Designing a nanobody against a methyltransferase

The target is a methyltransferase from Alphaproteobacteria.

Target sequence: MTGQNRSAAVMQRRRVAPDSLDYFPTPPFATRALCEFLSRGAPSLPLADMRVWEPACGELHMARALGEYFGDVRSSDVHRYGDHEVMDFLFFGGREPETDWIITNPPFVLAEHFIQTALTVAKGGVAMLLRGAFLEGQDRYAHLFERTPPDYVLQFTERVVMLEGRLIRAGEVDPFAEKGGTKASSATSYCWFVWLGGGFEWRDTRLRWIAPCRQRLERPGDYPDYAAVAADRPDDGQIDIADILGEAA

Starting nanobody, numbered sequentially rather than by an antibody scheme: EVQLVESGGGVVQPGGSLRLSCAASGFDLNTFRDSWVRQAPGKGPEWVSAIWVYSGLTYYADSVKGRFTISRDNSKNTLYLQMNSLRPEDTALYYCAKDEVVGLGKREYISSQGTLVTVSS

In silico complex, binder last:
Amino acid sequence: MTGQNRSAAVMQRRRVAPDSLDYFPTPPFATRALCEFLSRGAPSLPLADMRVWEPACGELHMARALGEYFGDVRSSDVHRYGDHEVMDFLFFGGREPETDWIITNPPFVLAEHFIQTALTVAKGGVAMLLRGAFLEGQDRYAHLFERTPPDYVLQFTERVVMLEGRLIRAGEVDPFAEKGGTKASSATSYCWFVWLGGGFEWRDTRLRWIAPCRQRLERPGDYPDYAAVAADRPDDGQIDIADILGEAA
Amino acid sequence: EVQLVESGGGVVQPGGSLRLSCAASGFDLNTFRDSWVRQAPGKGPEWVSAIWVYSGLTYYADSVKGRFTISRDNSKNTLYLQMNSLRPEDTALYYCAKDEVVGLGKREYISSQGTLVTVSS
Repeated sequence: MTGQNRSAAVMQRRRVAPDSLDYFPTPPFATRALCEFLSRGAPSLPLADMRVWEPACGELHMARALGEYFGDVRSSDVHRYGDHEVMDFLFFGGREPETDWIITNPPFVLAEHFIQTALTVAKGGVAMLLRGAFLEGQDRYAHLFERTPPDYVLQFTERVVMLEGRLIRAGEVDPFAEKGGTKASSATSYCWFVWLGGGFEWRDTRLRWIAPCRQRLERPGDYPDYAAVAADRPDDGQIDIADILGEAA
Repeated sequence: EVQLVESGGGVVQPGGSLRLSCAASGFDLNTFRDSWVRQAPGKGPEWVSAIWVYSGLTYYADSVKGRFTISRDNSKNTLYLQMNSLRPEDTALYYCAKDEVVGLGKREYISSQGTLVTVSS
């Protein structure tokens, strides 16, 4: 964590939420849906022969899913979450060896910065998981979309549940919700924004829908077992069953 | 096309201060990040500081943090580096650079020729 931001970015995080890490882990099925699209959309470019860099990797939920498809996964984050490289993508990203793909769920307030940096580094493509509203904004149009529009916006037809600091399957009990035992949900729609190689000759962005795929693409072990974490406490004779079983909807 | 002219280098004693300026002429369509880079004799380039053009987000190398301040005057299209508490190891050719997106995976930046900063007693 050298060269860290002691100015606007740090102050912005503190202004929005003093204890916020702006970390929203990505459900693995959403990453797999992207990889299926990439595999079918460019069959002459097998992902298994490519390198991908995930520069906001958090606890590696996305990076592990990418590893099912790509031959080499580099994982980094500006904060220490686990066994990954710690580095500031926004300061060093364009100054390092190139890669084939950059795929990530960036901190939302820094998404444009991540995209612009990634576009200078990735030779084959860039994909960013963002809210659909990212398409709006006069400044964002002038600074990004006017000259470097994405080739695709992939709209999920299912809810991609994005929760701060935790990863919970859609519809399951969220033991960390403010009212404990409520089911995990999200009101915000998410899209993959995809930039492909081949220059900037074509400026049309194609909207594609990702058909329902969650149950087909989920795998055992995708989600942390928060009940098992609670059970690792010393035996006190009681487990908070309400936090585990949740309330009937 | 963007052209960069820097100024403010020179000889200064340890502990002294200098302010570098880098004036940009021309229209900056795709520039998103301005940087100061230095190259000491016999060494490779070192990225000293950066500022994001639209948000004002700043970055510093650990070796200069707390001593150097990057800033930008948008009305003059000019980048600055205020260098305080200078040390002999800060001796280098300093130049400014602008990062652009010109094509997917194309690493391109526009740089100035450089101004020499010498810190010696």

All structures and outcomes here are computed predictions of the interface, and none has been checked by experiment.

The first mutant changes W to F at position 52 of the nanobody, and predicted affinity rises. Tryptophan rests against the target's L90 and H113, and phenylalanine keeps the same partners. The contacts alone don't explain the gain, though a smaller, less polar ring may fit this spot more comfortably. This mutant becomes the reference, the best design so far and the one on which new substitutions are made.

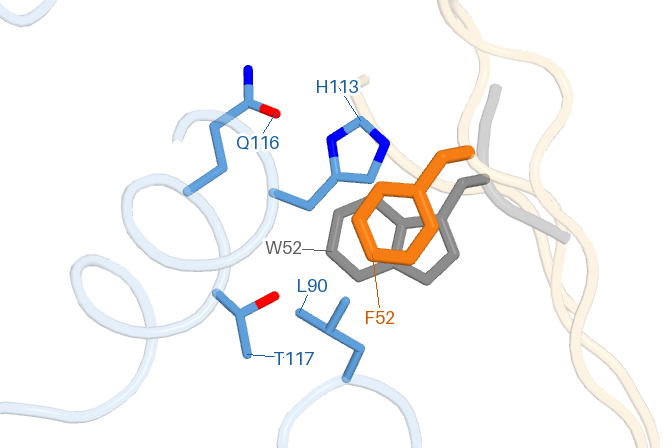
W to F at position 52, with the old side chain in gray, the new one in orange and target residues L90, H113, Q116 and T117 in blue. Each close-up shows one of several predicted models, with close polar atoms joined by dashes; the text goes by what most predictions agree on, which may be fewer bonds.

Substituting F to Y at position 32 makes predicted affinity fall. Both rings lie against Q116 and T120 on a target helix. Tyrosine adds a hydroxyl that gains no hydrogen bond, so it may bring extra bulk and a cost in shedding water for nothing in return. The reference keeps F32.

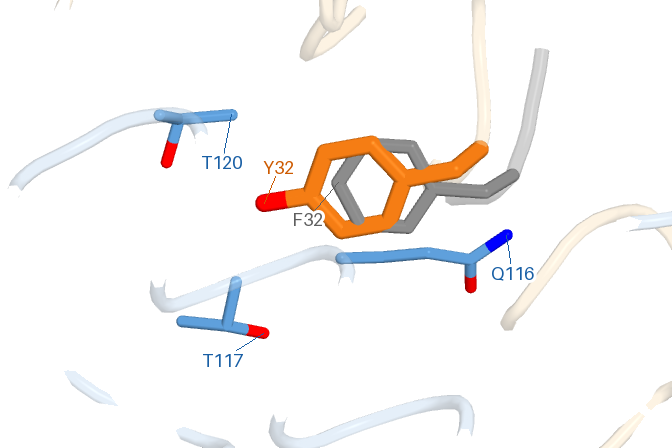
F to Y at position 32, beside the target's Q116, T117 and T120.

With T to W at position 58, predicted affinity holds about level. Threonine has no consistent partner on the target, and tryptophan only grazes the target's R14 and R15. The nanobody shifts and its F32 picks up the target's T117, but there is no net benefit, and the substitution is not kept.

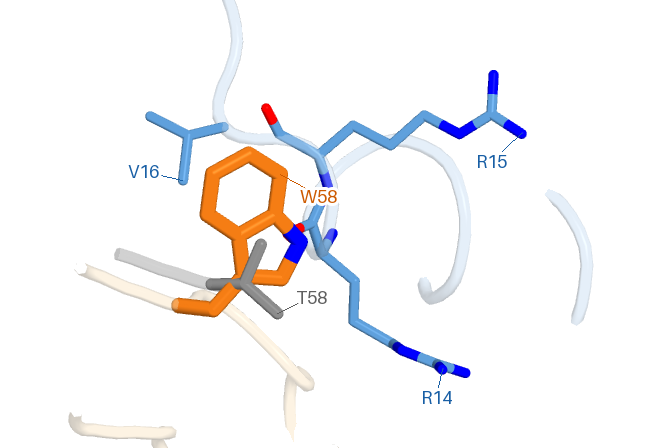
T to W at position 58, with target residues R14, R15 and V16.

Next comes F to I at position 32, and predicted affinity falls. Isoleucine still meets the target's Q116 and T120, but the surroundings rearrange. The nanobody's R33 gains hydrogen bonds to the target's T117 and L90 backbone, and its V101 reaches T120. Meanwhile its N30, L104 and G105 lose contacts with the target's R147, G124 and L119, respectively. A branched side chain seems a poor stand-in for a flat ring against this helix, and F32 stays.

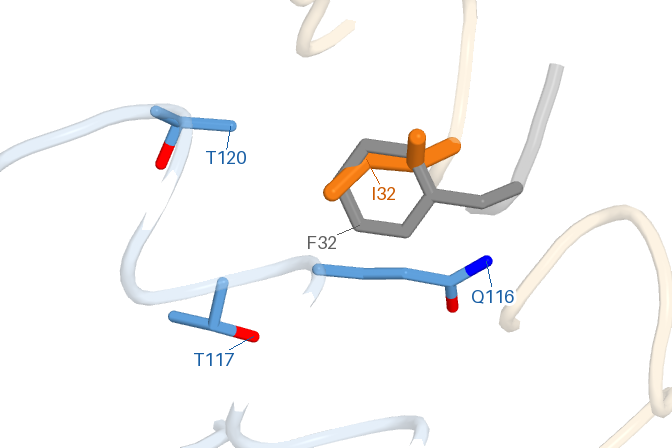
F to I at position 32, shown with the target's Q116, T117 and T120.

Changing R to D at position 33 sends predicted affinity sharply down. Arginine only brushes the target's L90 and T117, yet with aspartate the nanobody can no longer be placed reliably on the target. Such light contacts don't account for so large a loss, although arginine's reach or positive charge may matter. The reference is unchanged.

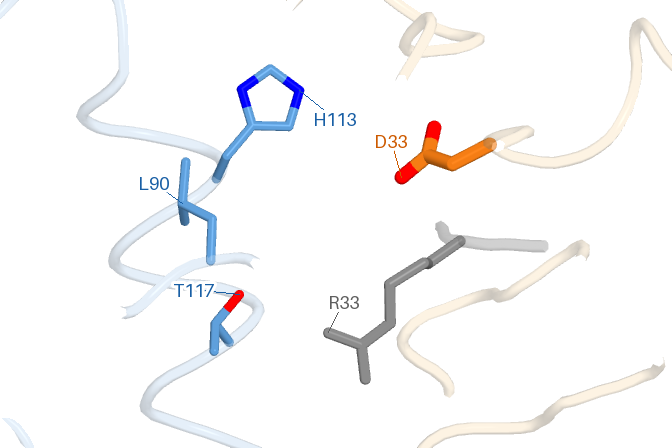
R to D at position 33, near target residues L90, H113 and T117.

The next mutant pairs Y to S at position 54 with G to R at position 103, and predicted affinity rises. Serine keeps tyrosine's contact with the target's H143 and adds a hydrogen bond to E112, whose carboxylate is a natural partner for a hydroxyl. Where glycine only skimmed the target's L119, the long arginine donates a hydrogen bond to the backbone of G199 in a target loop.

Elsewhere, the nanobody's T31, F32 and E100 gain contacts with the target's Q116, T117 and R147, respectively. Its N30 leaves R147, and its G105 gives up backbone hydrogen bonds to L119 and A122. The new polar contacts plausibly outweigh the losses, but neither substitution can be credited alone. Both pass into the new reference.

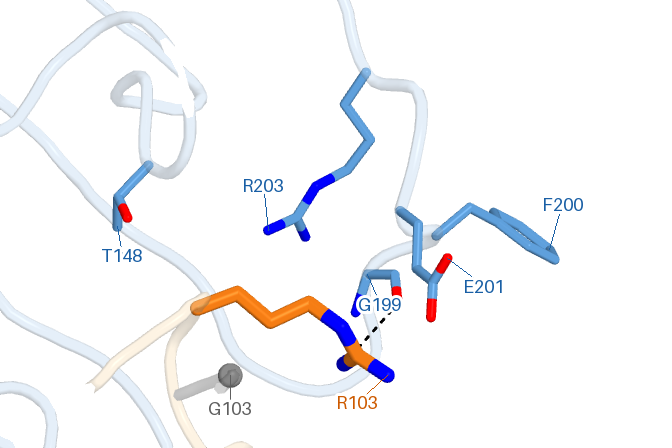
G to R at position 103, with the target's T148, G199, F200, E201 and R203.

Combining F to W at position 32 with E to D at position 100 produces a large fall in predicted affinity. Tryptophan covers the same target residues as phenylalanine: Q116, T117 and T120. The shorter aspartate preserves the salt bridge to the target's R147 but no longer nestles against it. The nanobody also shifts, losing the hydrogen bond from its T31 backbone to Q116 and the contact from its W47 to the target's F92. The bigger ring, the shorter acid or both could be responsible, and neither is kept.

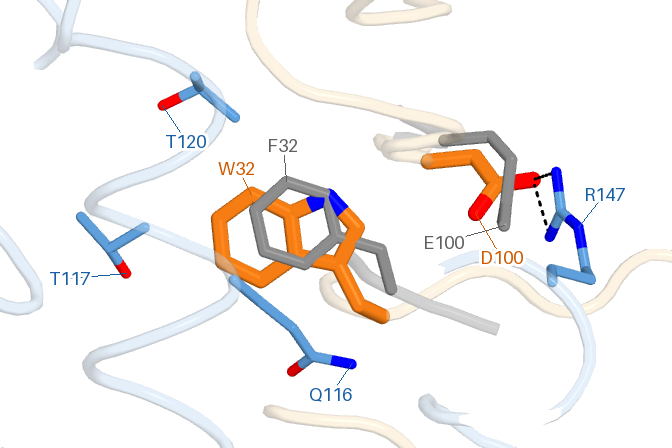
F to W at position 32 and E to D at position 100, with target residues Q116, T117, T120 and R147.

When the substitution is R to H at position 33, predicted affinity falls steeply. Arginine's light touch on the target's L90 and T117 gives way to a complex with no dependable arrangement. Histidine is not acidic, so the earlier loss with aspartate is probably more than a matter of adding negative charge. Both replacements lack arginine's length and steady positive charge, though the contacts leave the cause open. R33 remains.

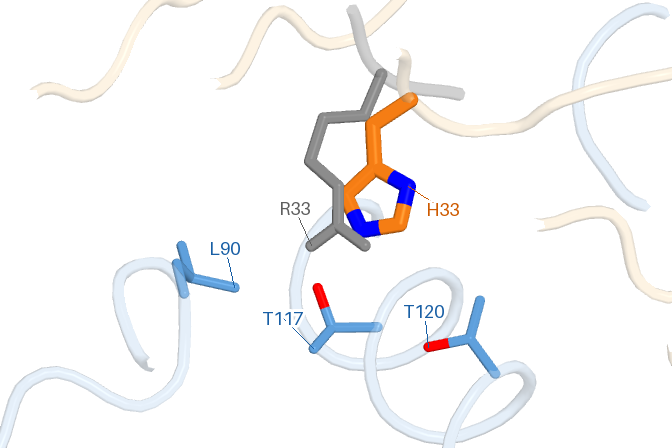
R to H at position 33, beside the target's L90, T117 and T120.

Another mutant carries S to Q at position 54 and R to L at position 107, and its predicted affinity drops far below the reference. Glutamine hydrogen-bonds to the target's H143 in place of serine's bond to E112, while leucine leans on the target's T120 as arginine did. The nanobody moves, so that its G105 regains backbone bonds to L119 and A122 and its L104 reaches W195. However, its T31 loses the bond to Q116, and its E100 parts from R147, salt bridge included. Those polar losses may explain the fall, but the substitutions' effects cannot be separated. Both are discarded.

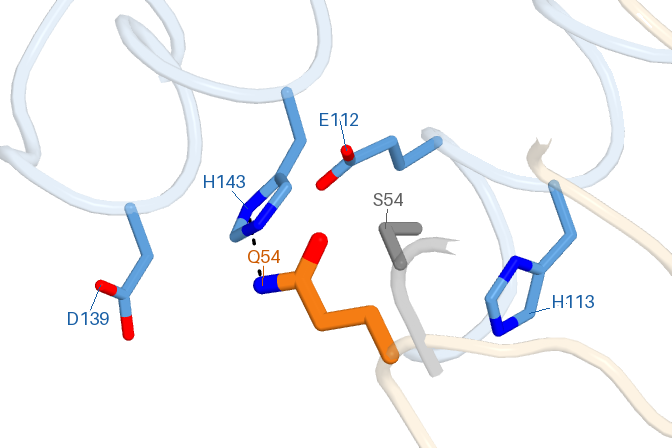
S to Q at position 54, with target residues E112, H113, D139 and H143.

With V to S at position 101, predicted affinity falls. Valine sits against Q116, L119 and T120 on the target helix. Serine stays with Q116 and hydrogen-bonds to its backbone, but lets go of L119 and T120. It also takes over a backbone bond to the target's T148 from the nanobody's V102, among other nearby changes. The new hydrogen bonds apparently fail to make up for the lost nonpolar contact, and the reference retains V101.

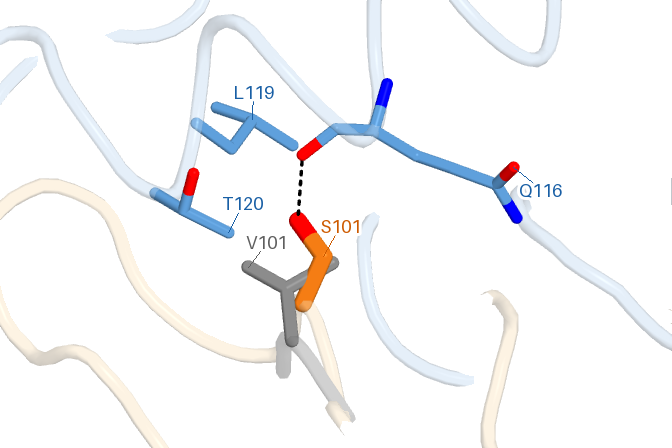
V to S at position 101, next to the target's Q116, L119 and T120.

Swapping L to I at position 104 raises predicted affinity. Leucine touches the target's L119, the stretch from A122 to G125, L196 and G197. Isoleucine keeps only L119, K123, G125 and G197, and the nanobody's E100 sits less snugly against R147. Nothing in these contacts explains a gain, though isoleucine branches closer to the backbone and might steady the loop while remaining hydrophobic. This mutant is the new reference.

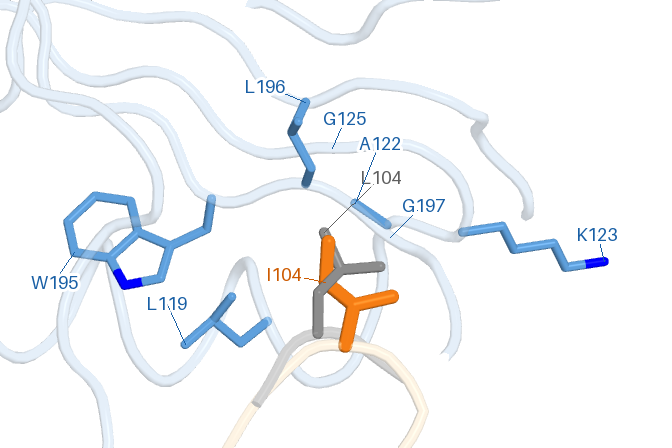
L to I at position 104, among target residues L119, A122, K123, G125, W195, L196 and G197.

Making S to L substitutions at both positions 54 and 55 lowers predicted affinity. S54 hydrogen-bonds to the target's E112, and S55 to its H113. The leucines still lie against this patch, L54 on E112, H113 and H143 and L55 on H113, but their side chains cannot form those bonds. Covering polar groups with hydrocarbon is the likely cost, though each position's share is unknown. Both serines stay.

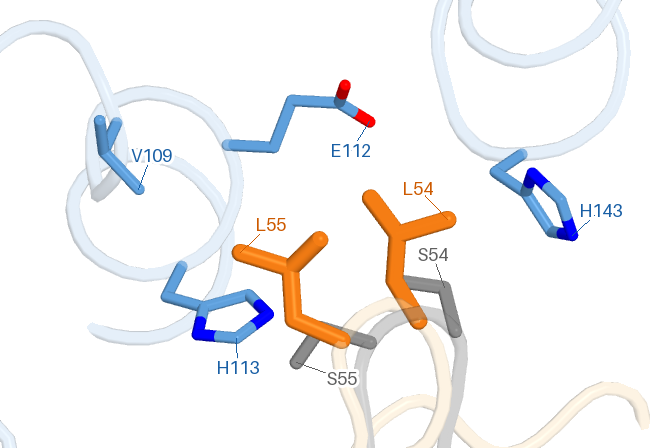
S to L at positions 54 and 55, with the target's V109, E112, H113 and H143.

For T to L at position 58, predicted affinity falls. Threonine makes only glancing contact with the target's Q4 in this reference, and leucine finds no lasting partner. The contacts offer little explanation, and since tryptophan was tolerated in an earlier reference, size alone is an unlikely cause. T58 is retained.

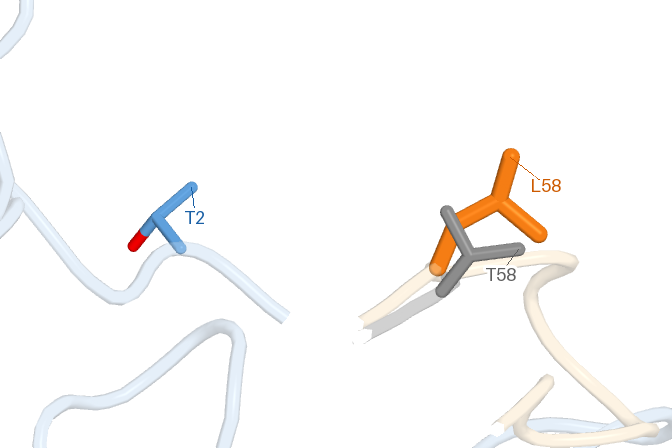
T to L at position 58, with target residue T2.

Changing F to T at position 52 brings a steep fall in predicted affinity. Phenylalanine rests on the target's L90 and H113, whereas the threonine mutant has no convincing placement on the target. Both tryptophan and phenylalanine support an interface here, which suggests that the site needs a broad nonpolar face that a small polar residue cannot supply. The reference keeps F52.

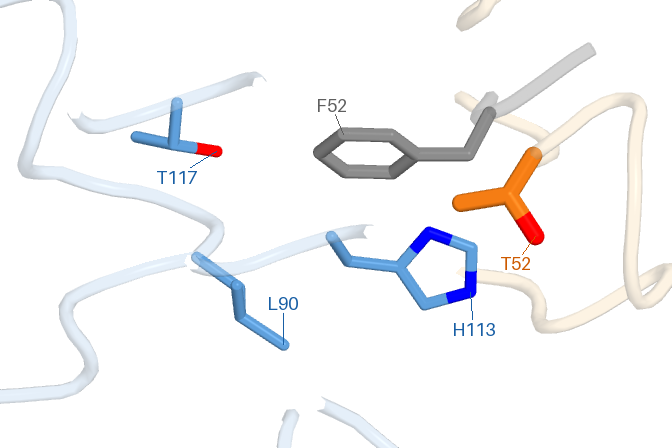
F to T at position 52, beside the target's L90, H113 and T117.

The best design overall carries W to F at position 52, Y to S at position 54, G to R at position 103 and L to I at position 104. Its predicted affinity is far above that of the starting nanobody, and its interface is modelled with confidence.

Final sequence: EVQLVESGGGVVQPGGSLRLSCAASGFDLNTFRDSWVRQAPGKGPEWVSAIFVSSGLTYYADSVKGRFTISRDNSKNTLYLQMNSLRPEDTALYYCAKDEVVRIGKREYISSQGTLVTVSS

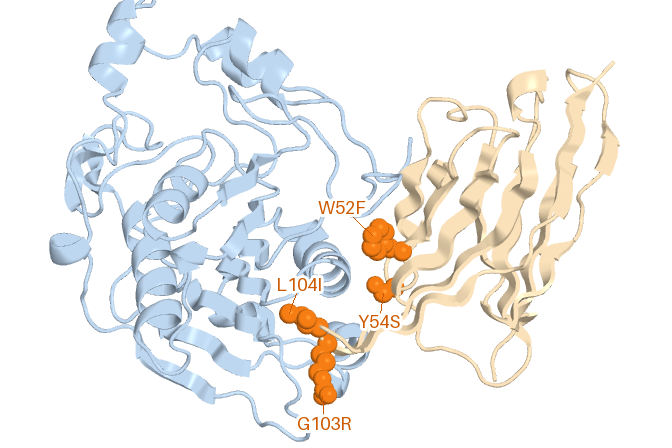
The whole final complex, with the target in pale blue, the nanobody in pale orange and the side chains that differ from the start as orange spheres.

The predictions favor a binder that lays well-fitted nonpolar side chains along the target helix from H113 to T120 and its neighboring loops. On the nanobody, that means phenylalanine at 52 against L90 and H113, phenylalanine at 32 against Q116, T117 and T120, valine at 101 against Q116, L119 and T120, and isoleucine at 104 near L119 and G197. The nanobody's W47, A50 and Y59 cover the target loop around F91, though they were never varied.

Around this core, the predictions favor polar partners: serines at 54 and 55 for the target's E112 and H113, and glutamate at 100 and arginine at 107 for salt bridges to its R147 and E96. Arginine at 103 belongs to the favored design too, although its bond to G199 is not evident in the final model. All of these were changed only in pairs, so their individual worth is less certain.

The predictions argue against replacing R33, however slight its contacts look, and against tyrosine or isoleucine at 32, a small polar residue at 52 or 101, and leucine at 58 or across 54 and 55. Against this target, they favor side chains of matching shape and polarity over those that simply touch more surface.